# Nanobody variants against SH3 domain-binding glutamic acid-rich-like protein 3

The starting design is a nanobody (VHH) that sits against metazoan SH3 domain-binding glutamic acid-rich-like protein 3, using its CDR loops and part of its framework.

Target sequence: MGDVTVYYSSVSSNLEIKKDQQRIEMILKKSYKGNPIKYIDIAADSEAKERMRDIAGNPKALPPQICKGNEYLGDFAAFFDAIEREDLDGFLKIDYN

Starting design: EVQLVESGGGVVQPGGSLRLSCAASGFTISEAVMYWYRQAAGIERELIASISPGGRIEYADSVKGRFTISRDNSENTMYLQMNSLRAEDTGLYYCVKQDPSSGSYRRGSKVWGQGTLVTVSS

In silico complex, binder last:
Amino acid sequence: MGDVTVYYSSVSSNLEIKKDQQRIEMILKKSYKGNPIKYIDIAADSEAKERMRDIAGNPKALPPQICKGNEYLGDFAAFFDAIEREDLDGFLKIDYN
Amino acid sequence: EVQLVESGGGVVQPGGSLRLSCAASGFTISEAVMYWYRQAAGIERELIASISPGGRIEYADSVKGRFTISRDNSENTMYLQMNSLRAEDTGLYYCVKQDPSSGSYRRGSKVWGQGTLVTVSS
């Protein structure tokens, strides 16, 4: 249906958002080497910001947000929960056919 | 309470058409990300079409060009127009609502309809 996409902001002044984004990137790049995960910076792309909020179903949604095409997968809390449940593949809808 | 009721499924010959409907209650359909999923026997559910509140539409490659998602806000109803149907389109079709992000960094859940059966056979 579409690639896993992480919407993030390179210019967030919120330290917790910056930490959360860095952790997502670090974990995903390590865990899914060679998988086409897209990272979209919303800081200079108002269309991407609107798309993130539209897919999240929340006009006030803040990064990071994780989607697969138009399918909303969740935010950092959902990502962390998937790690604790040892089900990151299931959370990202990744199928190793 | 949120409810989704699918209808319009049936038996159709290959090359035929069907229009599925999803009547929504308990929320405004144009304010939610809405999905159509299908499930063939012995296979996991497949996301086949989506429409966002802003009108962004996506299709799975397997249905692109043959299926059209739409909604009628005055009737609070979503539709799936299915043309050029094939045997592999046989399955149970679900209407699905994405609960929005709450703004508290949590995964939104999905609300599923009961499904409507589409059978494509010669």
């Amino acid at each position: 249906m579409g690639d896993v996409t992480v919407y993030y902001s390179s210019v967030s002044s919120n330290l917790e958002i910056k930490k959360d984004q860095q952790r997502i990137e670090m974990i995903l790049k390590k865990s899914y080497k060679g998988n086409p995960i897209k990272y979209i910076d919303i800081a200079a792309d108002s269309e991407a910001k609107e798309r993130m909020r539209d897919i999240a179903g929340n006009p006030k949604a803040l990064p990071p947000q994780i989607c697969k095409g138009n399918e909303y997968l969740g935010d950092f809390a959902a990502f962390f929960d998937a790690i604790e449940r040892e089900d990151l593949d299931g959370f990202l809808k990744i199928d190793y056919n | 309470e949120v409810q989704l009721v699918e209808s319009g499924g049936g038996v159709v010959q290959p090359g035929g058409s069907l229009r599925l409907s999803c009547a929504a209650s308990g929320f405004t359909i144009s304010e939610a990300v809405m999905y159509w999923y299908r499930q063939a026997a012995g296979i996991e559910r497949e996301l086949i079409a989506s429409i966002s509140p802003g009108g962004r539409i996506e299709y799975a490659d397997s249905v692109k060009g043959r299926f059209t998602i739409s909604r009628d806000n005055s009737e609070n109803t979503m539709y799936l127009q299915m043309n050029s149907l094939r045997a592999e389109d046989t399955g149970l079709y679900y209407c699905v609502k994405q609960d929005p992000s709450s703004g508290s960094y949590r995964r939104g859940s999905k609300v599923w309809g009961q499904g409507t059966l589409v059978t494509v056979s010669s």

Numbering is sequential along each chain and follows no antibody scheme. The binder's CDR2 lies against Arg51 and Asp54 on a target helix and Asn70 in a nearby loop. Binder Tyr35, Tyr37, Leu47 and Lys110 gather around Glu71 on a target strand, while CDR3 also reaches target Ala56 to Asn58, Tyr72 and Ala78.

All structures and effects described here are model predictions, untested by experiment. Each candidate is made from, and compared with, the best design so far, called the parent.

## 1. Tyr35→Phe

Binder Tyr35, in CDR1, rests against target Glu71 and hydrogen-bonds to the backbone of target Tyr72. Changing it to phenylalanine is predicted to impair binding. The candidate cannot be placed reliably on the target, but since only the hydroxyl is removed, its hydrogen bond probably matters.

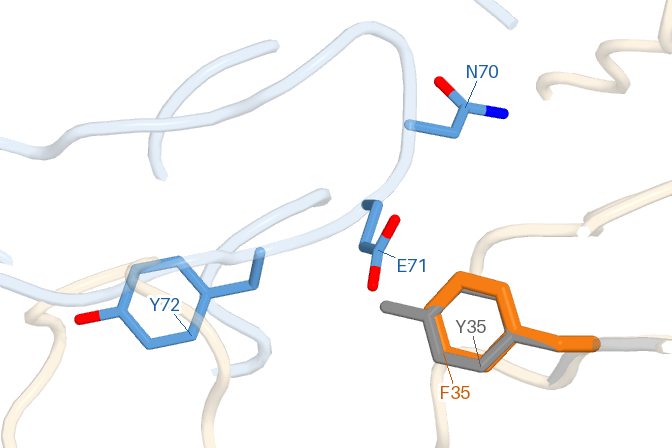
Tyr35→Phe is laid onto the parent's pose, with the old side chain gray, the new one orange, and target Asn70, Glu71 and Tyr72 blue. Here and below, any dashes link polar atoms that lie close in one sampled model; the description keeps to bonds found in a majority of the models.

## 2. Glu58→Ile

In CDR2, binder Glu58 lies against target Gly69 and Asn70 and hydrogen-bonds to the latter's backbone. The isoleucine candidate is expected to be a weaker binder. Its pose is uncertain, though a branched hydrocarbon seems a poor partner for the polar backbone of this loop.

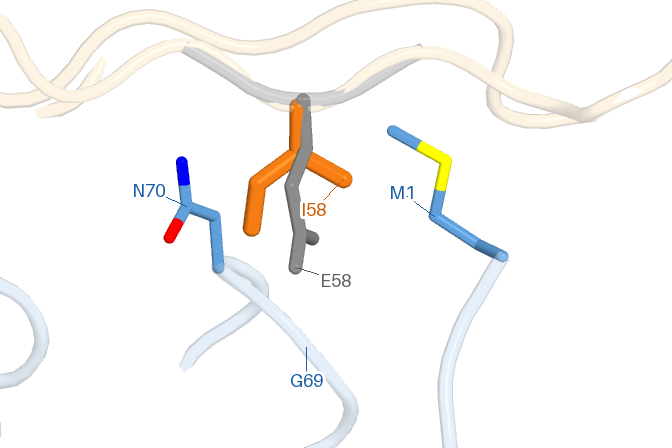
Glu58→Ile is shown on the parent's pose beside target Met1, Gly69 and Asn70.

## 3. Ser50→Leu and Gly54→Tyr

Both positions are in CDR2: Ser50 hydrogen-bonds to target Asn70, and the Gly54 backbone to target Asp54. The predicted effect of the pair is negative, and no dependable pose emerges. Leucine removes a hydroxyl and both mutations add bulk, so a lost bond or crowding could be responsible, with neither mutation singled out.

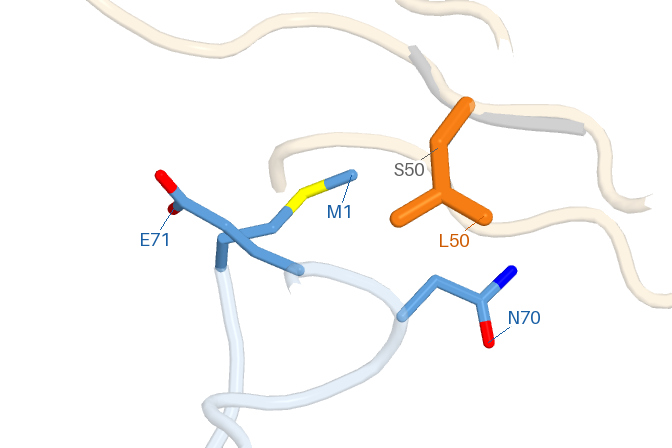
Ser50→Leu is placed on the parent's pose near target Met1, Asn70 and Glu71.

## 4. Tyr35→Arg and Gln98→Lys

Binder Tyr35 contacts the target strand at Glu71 and Tyr72, and Gln98 in CDR3 leans on that same Tyr72. Together the mutations are predicted to be damaging. The new contacts cannot be assigned with confidence. Extra positive charge near target Glu71 may be no substitute for the tyrosine's ring and hydroxyl, although the lysine could also contribute.

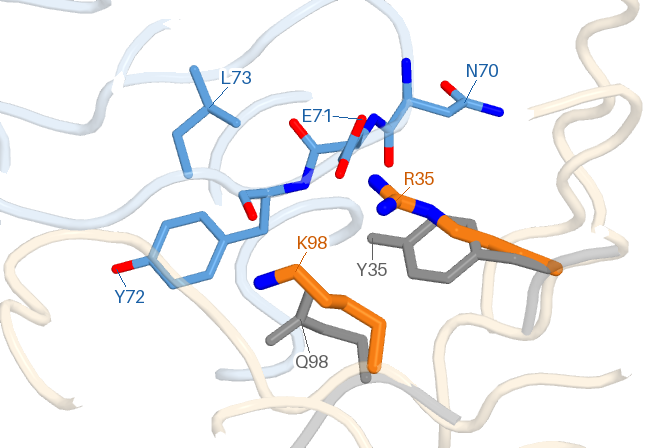
Tyr35→Arg and Gln98→Lys appear on the parent's pose with target Asn70 to Leu73.

## 5. Ser102→Leu

Ser102 in CDR3 only grazes target Asn58. Leucine is predicted to be tolerated, with binding about unchanged, and the starting design remains the parent. The new side chain finds no lasting partner, which suggests a peripheral position. Elsewhere, binder Tyr105 gains contact with target Asp81, while binder Val33 leaves target Ile55.

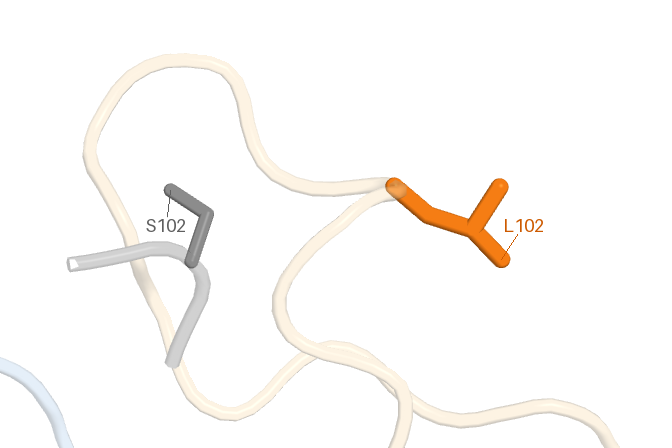
Ser102→Leu is shown with the parent laid onto the candidate's pose and no target residue near enough to draw.

## 6. Gly54→Lys

Binder Gly54 has no side chain and hydrogen-bonds to target Asp54 through its backbone. Lysine here is predicted to improve binding, and this candidate becomes the parent.

Lys54 keeps the backbone bond, lies against target Asp54 and forms a salt bridge with target Glu50. The gain may come from having a polar side chain to cover this acidic helix, and need not depend on the charge. Meanwhile, binder Glu58 picks up target Met1, binder Ser50 and Arg56 lose their hydrogen bonds to target Asn70, and binder Arg107 is no longer near the like-charged target Arg85.

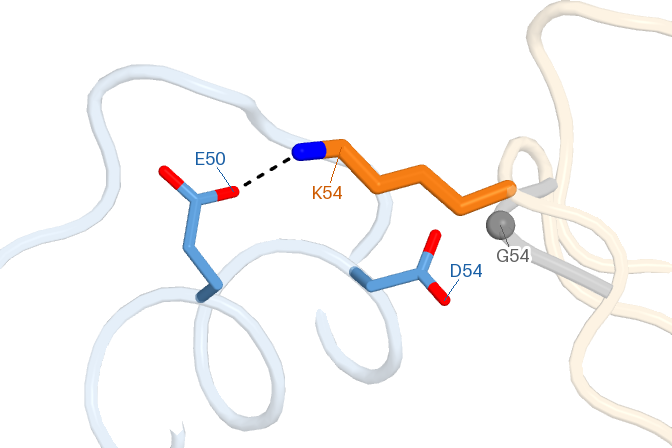
Gly54→Lys is shown with target Glu50 and Asp54.

## 7. Tyr35→Arg and Ser101→Arg

Binder Tyr35 meets target Glu71 and Tyr72. Ser101, in CDR3, makes a backbone-to-backbone hydrogen bond with target Ala56, bonds to target Asn58 and touches target Tyr72. With both replaced by arginine, the candidate is expected to be a much weaker binder. It has no reliable pose. Long, charged side chains may be unable to reproduce these close contacts at either site.

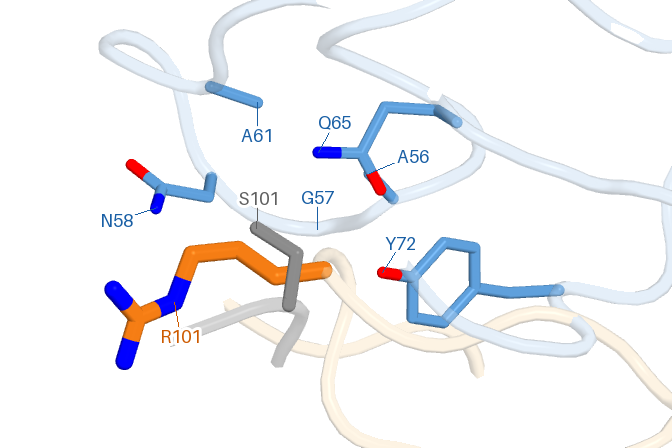
Ser101→Arg is laid onto the parent's pose among target residues including Ala56, Asn58 and Tyr72.

## 8. Ser52→Ala and Arg107→Trp

Ser52 in CDR2 hydrogen-bonds to target Asp54, whereas Arg107 in CDR3 just brushes target Ala78. The predicted effect is strongly negative, leaving the binding geometry unresolved. Alanine cannot donate a side-chain bond to the aspartate, and tryptophan puts a large neutral ring near acidic residues. Either could explain the loss.

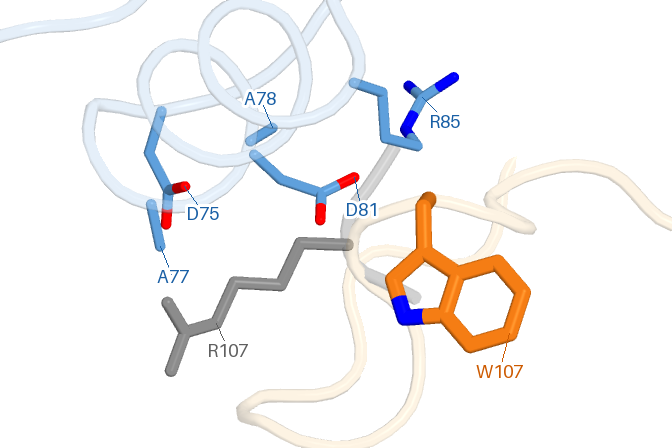
Arg107→Trp is shown on the parent's pose near target Asp75, Ala78, Asp81 and Arg85.

## 9. Arg56→Pro and Glu58→Gln

Arg56 in CDR2 forms salt bridges with target Glu47 and Asp54 and lies along target Arg51. Binder Glu58 contacts target Met1, Gly69 and Asn70. This pair is predicted to impair binding severely, and no trustworthy pose results. Proline may distort the loop and removes a backbone hydrogen-bond donor, while glutamine gives up a negative charge near target Arg51. Their shares cannot be separated.

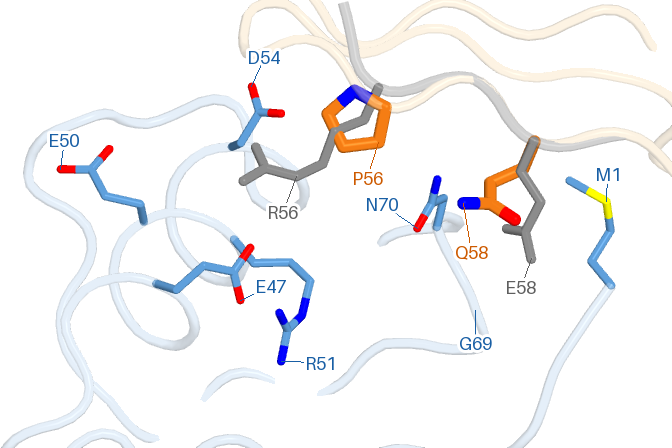
Arg56→Pro and Glu58→Gln are placed on the parent's pose by target Glu47, Arg51, Asp54 and Asn70.

## 10. Ser52→Thr and Arg56→Tyr

Binder Ser52 hydrogen-bonds to target Asp54, and binder Arg56 pairs with target Glu47 and Asp54 while resting on target Arg51. The combination is predicted to be advantageous, and both mutations join Lys54 in the new parent.

Thr52 retains the hydrogen bond and also presses against target Asp54 and Asn70. Tyr56 gives up the salt bridges but stays on target Arg51, and its backbone bonds to target Asn70. Binder Ser50 regains its bond to that asparagine, and binder Tyr35 switches its backbone partner from target Tyr72 to Asn70. Threonine's methyl plausibly tightens the fit, and an aromatic ring may suit target Arg51 better than another positive charge, but neither mutation can be credited alone.

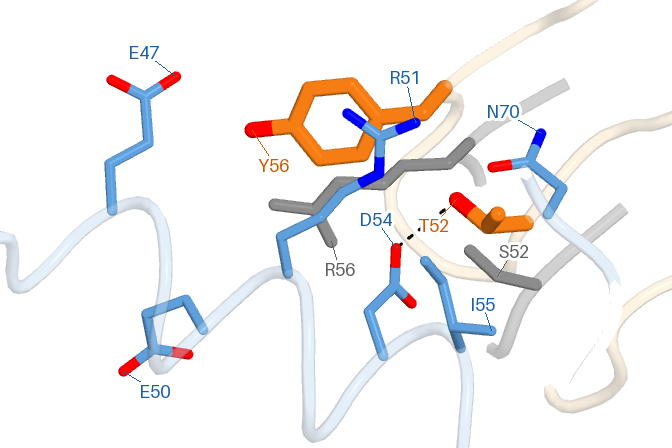
Ser52→Thr and Arg56→Tyr are shown with target Glu47, Arg51, Asp54 and Asn70.

## 11. Ser50→Ile and Arg106→Gly

Binder Ser50 now both touches and hydrogen-bonds to target Asn70, and Arg106 in CDR3 pairs backbone to backbone with target Asp75. These mutations are predicted to be highly damaging. Ile50 still touches the asparagine but cannot bond to it, and Gly106 only skims target Asp75 and Ala78. Binder Leu47 and Thr52 also lose packing against target Met1 and Asn70, respectively. The missing hydroxyl, a more flexible CDR3, or both may be responsible.

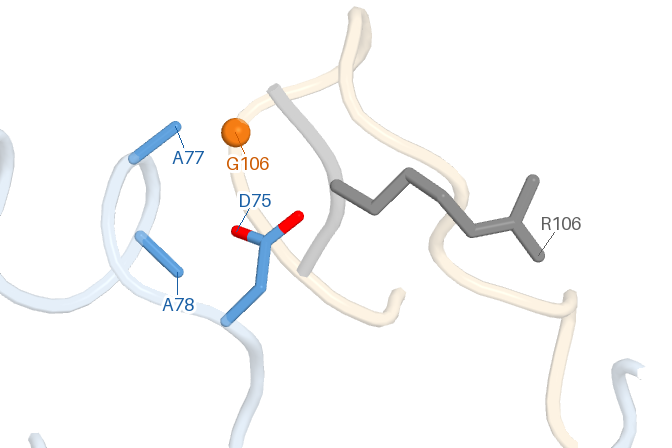
Arg106→Gly appears near target Asp75, Ala77 and Ala78, with the parent laid onto the candidate's pose.

## 12. Pro53→Tyr and Pro100→Gly

Pro53 in CDR2 makes only glancing contact with target Asp54, as does Pro100 in CDR3 with target Ala56. Replacing both is expected to give a far weaker binder. Tyr53 reaches target Gly57 and bonds through its backbone to target Asp54, while Gly100 hardly meets target Asn58. Binder Val33 and Ser50 lose some packing. These mixed changes do not explain so large a drop, and the prolines may instead serve to hold the loops in shape.

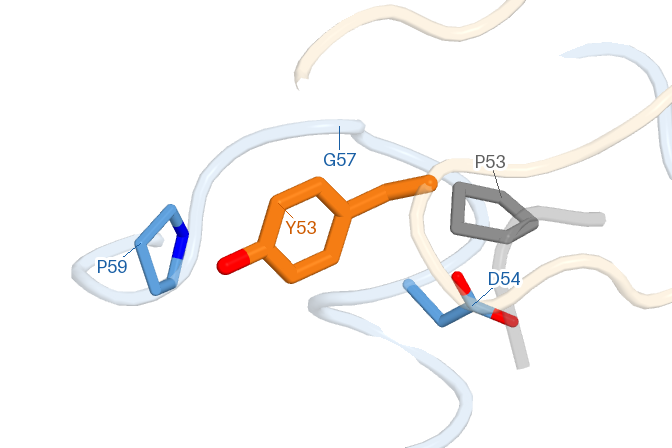
Pro53→Tyr is shown with target Asp54, Gly57 and Pro59.

## 13. Tyr105→Lys and Arg106→Tyr

Tyr105 in CDR3 covers Ala77, Ala78 and Asp81 on a target helix, next to the backbone bond between binder Arg106 and target Asp75. The predicted effect of changing both is negative. Lys105 scarcely reaches target Ala77, and Tyr106 loses the backbone bond, keeping only faint contact with target Asp75 and Ala78. A flat ring probably covers the small alanines better than lysine does, though the lost bond may matter as much.

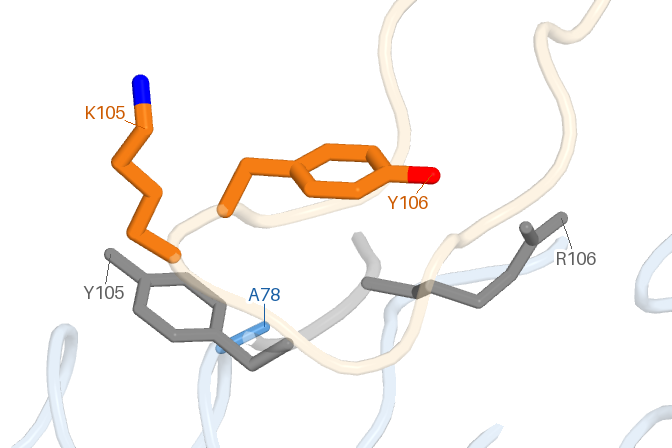
Tyr105→Lys and Arg106→Tyr appear beside target Ala78, with the parent laid onto the candidate's pose.

## 14. Ser50→Arg

Binder Ser50, which sits against target Asn70 and hydrogen-bonds to it, is changed alone here. Arginine is predicted to impair binding greatly. No convincing placement is found, but the site probably lacks room for a long side chain. That reading also fits the leucine and isoleucine candidates, although each carries another mutation.

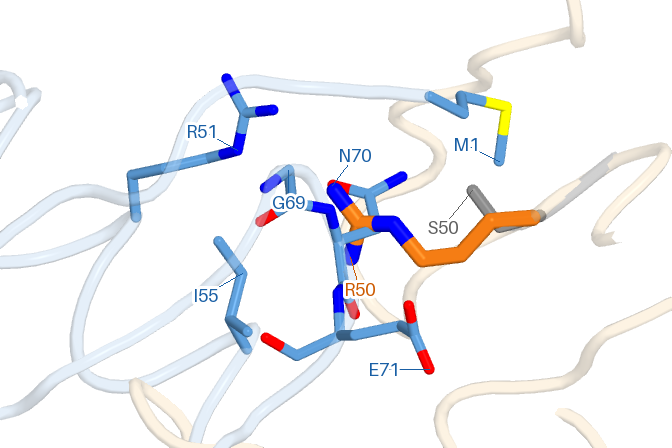
Ser50→Arg is laid onto the parent's pose among target residues including Arg51, Ile55, Asn70 and Glu71.

## 15. Pro53→Arg and Arg106→Phe

Binder Pro53 lightly touches target Asp54, and binder Arg106 shares a backbone hydrogen bond with target Asp75. A much weaker binder is expected from this pair. Arg53 contacts target Gly57 and bonds through its backbone to target Asp54, but Phe106 has no stable partner. Although binder Ser101 regains target Ala56 and Tyr72, binder Gln98 loses its bond to the backbone of target Ile55, and binder Arg107 its salt bridge with target Asp81. CDR3 appears to be reseated less favorably, which either mutation could cause.

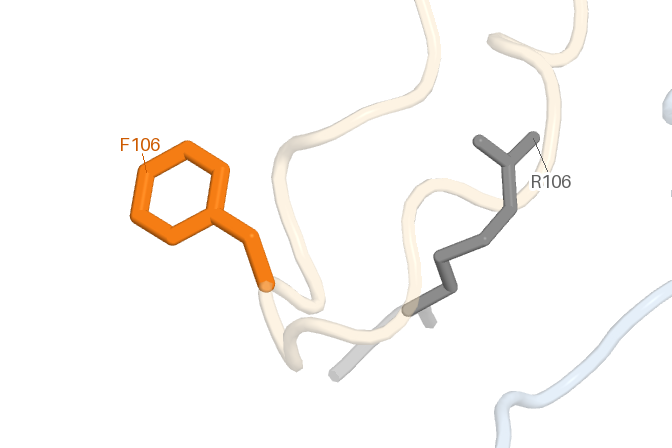
Arg106→Phe is shown with the parent laid onto the candidate's pose and no target residue within drawing range.

## 16. Lys54→Asn

Binder Lys54 forms a salt bridge with target Glu50, rests on target Asp54 and bonds to it through the backbone. Asparagine is predicted to be tolerated, with essentially no change, so the parent keeps lysine. Asn54 preserves the contacts with target Asp54 but lacks the salt bridge, and binder Ser50 loses its packing against target Asn70. This suggests that contact with the aspartate matters more here than positive charge.

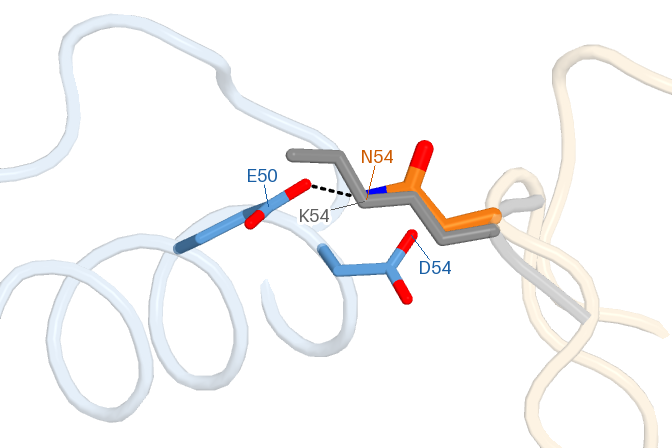
Lys54→Asn is shown beside target Glu50 and Asp54.

## The final design and what the target favors

The best design is candidate 10, which carries Ser52→Thr, Gly54→Lys and Arg56→Tyr, all in CDR2. It is expected to be a much stronger binder than the starting design, and its interface is modelled with moderate confidence.

Final design: EVQLVESGGGVVQPGGSLRLSCAASGFTISEAVMYWYRQAAGIERELIASITPKGYIEYADSVKGRFTISRDNSENTMYLQMNSLRAEDTGLYYCVKQDPSSGSYRRGSKVWGQGTLVTVSS

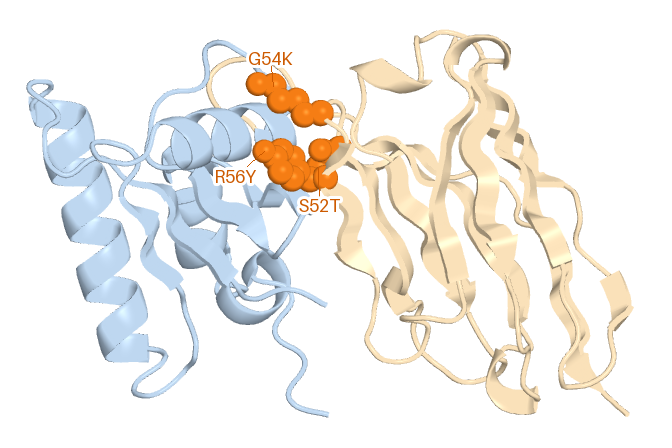
The final complex shows the target in pale blue and the binder in pale orange, with binder Thr52, Lys54 and Tyr56 as orange spheres.

The predictions favor a CDR2 fitted closely around target Arg51, Asp54 and Asn70. On the binder, that means a small hydroxyl side chain at 50, threonine at 52 together with tyrosine at 56, and a polar side chain such as lysine or asparagine at 54. Glutamate is favored at binder position 58, where it bonds to the backbone of target Asn70 and, in the final design, pairs with target Arg51.

Along the target strand, the predictions favor binder Tyr35 with its hydroxyl intact. Binder Tyr37, Leu47 and Lys110 also surround target Glu71, though no candidate varies them. In CDR3, the favored arrangement has Tyr105 over target Ala77 and Ala78, Arg107 paired with target Asp81, and the backbones of Arg106 and Gly108 bonded to target Asp75 and Leu73. Support for individual residues there is less direct, because the relevant mutations come in pairs.

The predictions disfavor bulk at binder position 50, loss of hydrogen bonding at 35 or 58, and the combinations that introduce proline at 56 or replace Pro53, Pro100 or Arg106. Although the target surface is acidic, added positive charge is no general route to better predicted binding, and close fit with intact hydrogen bonds appears to count for more.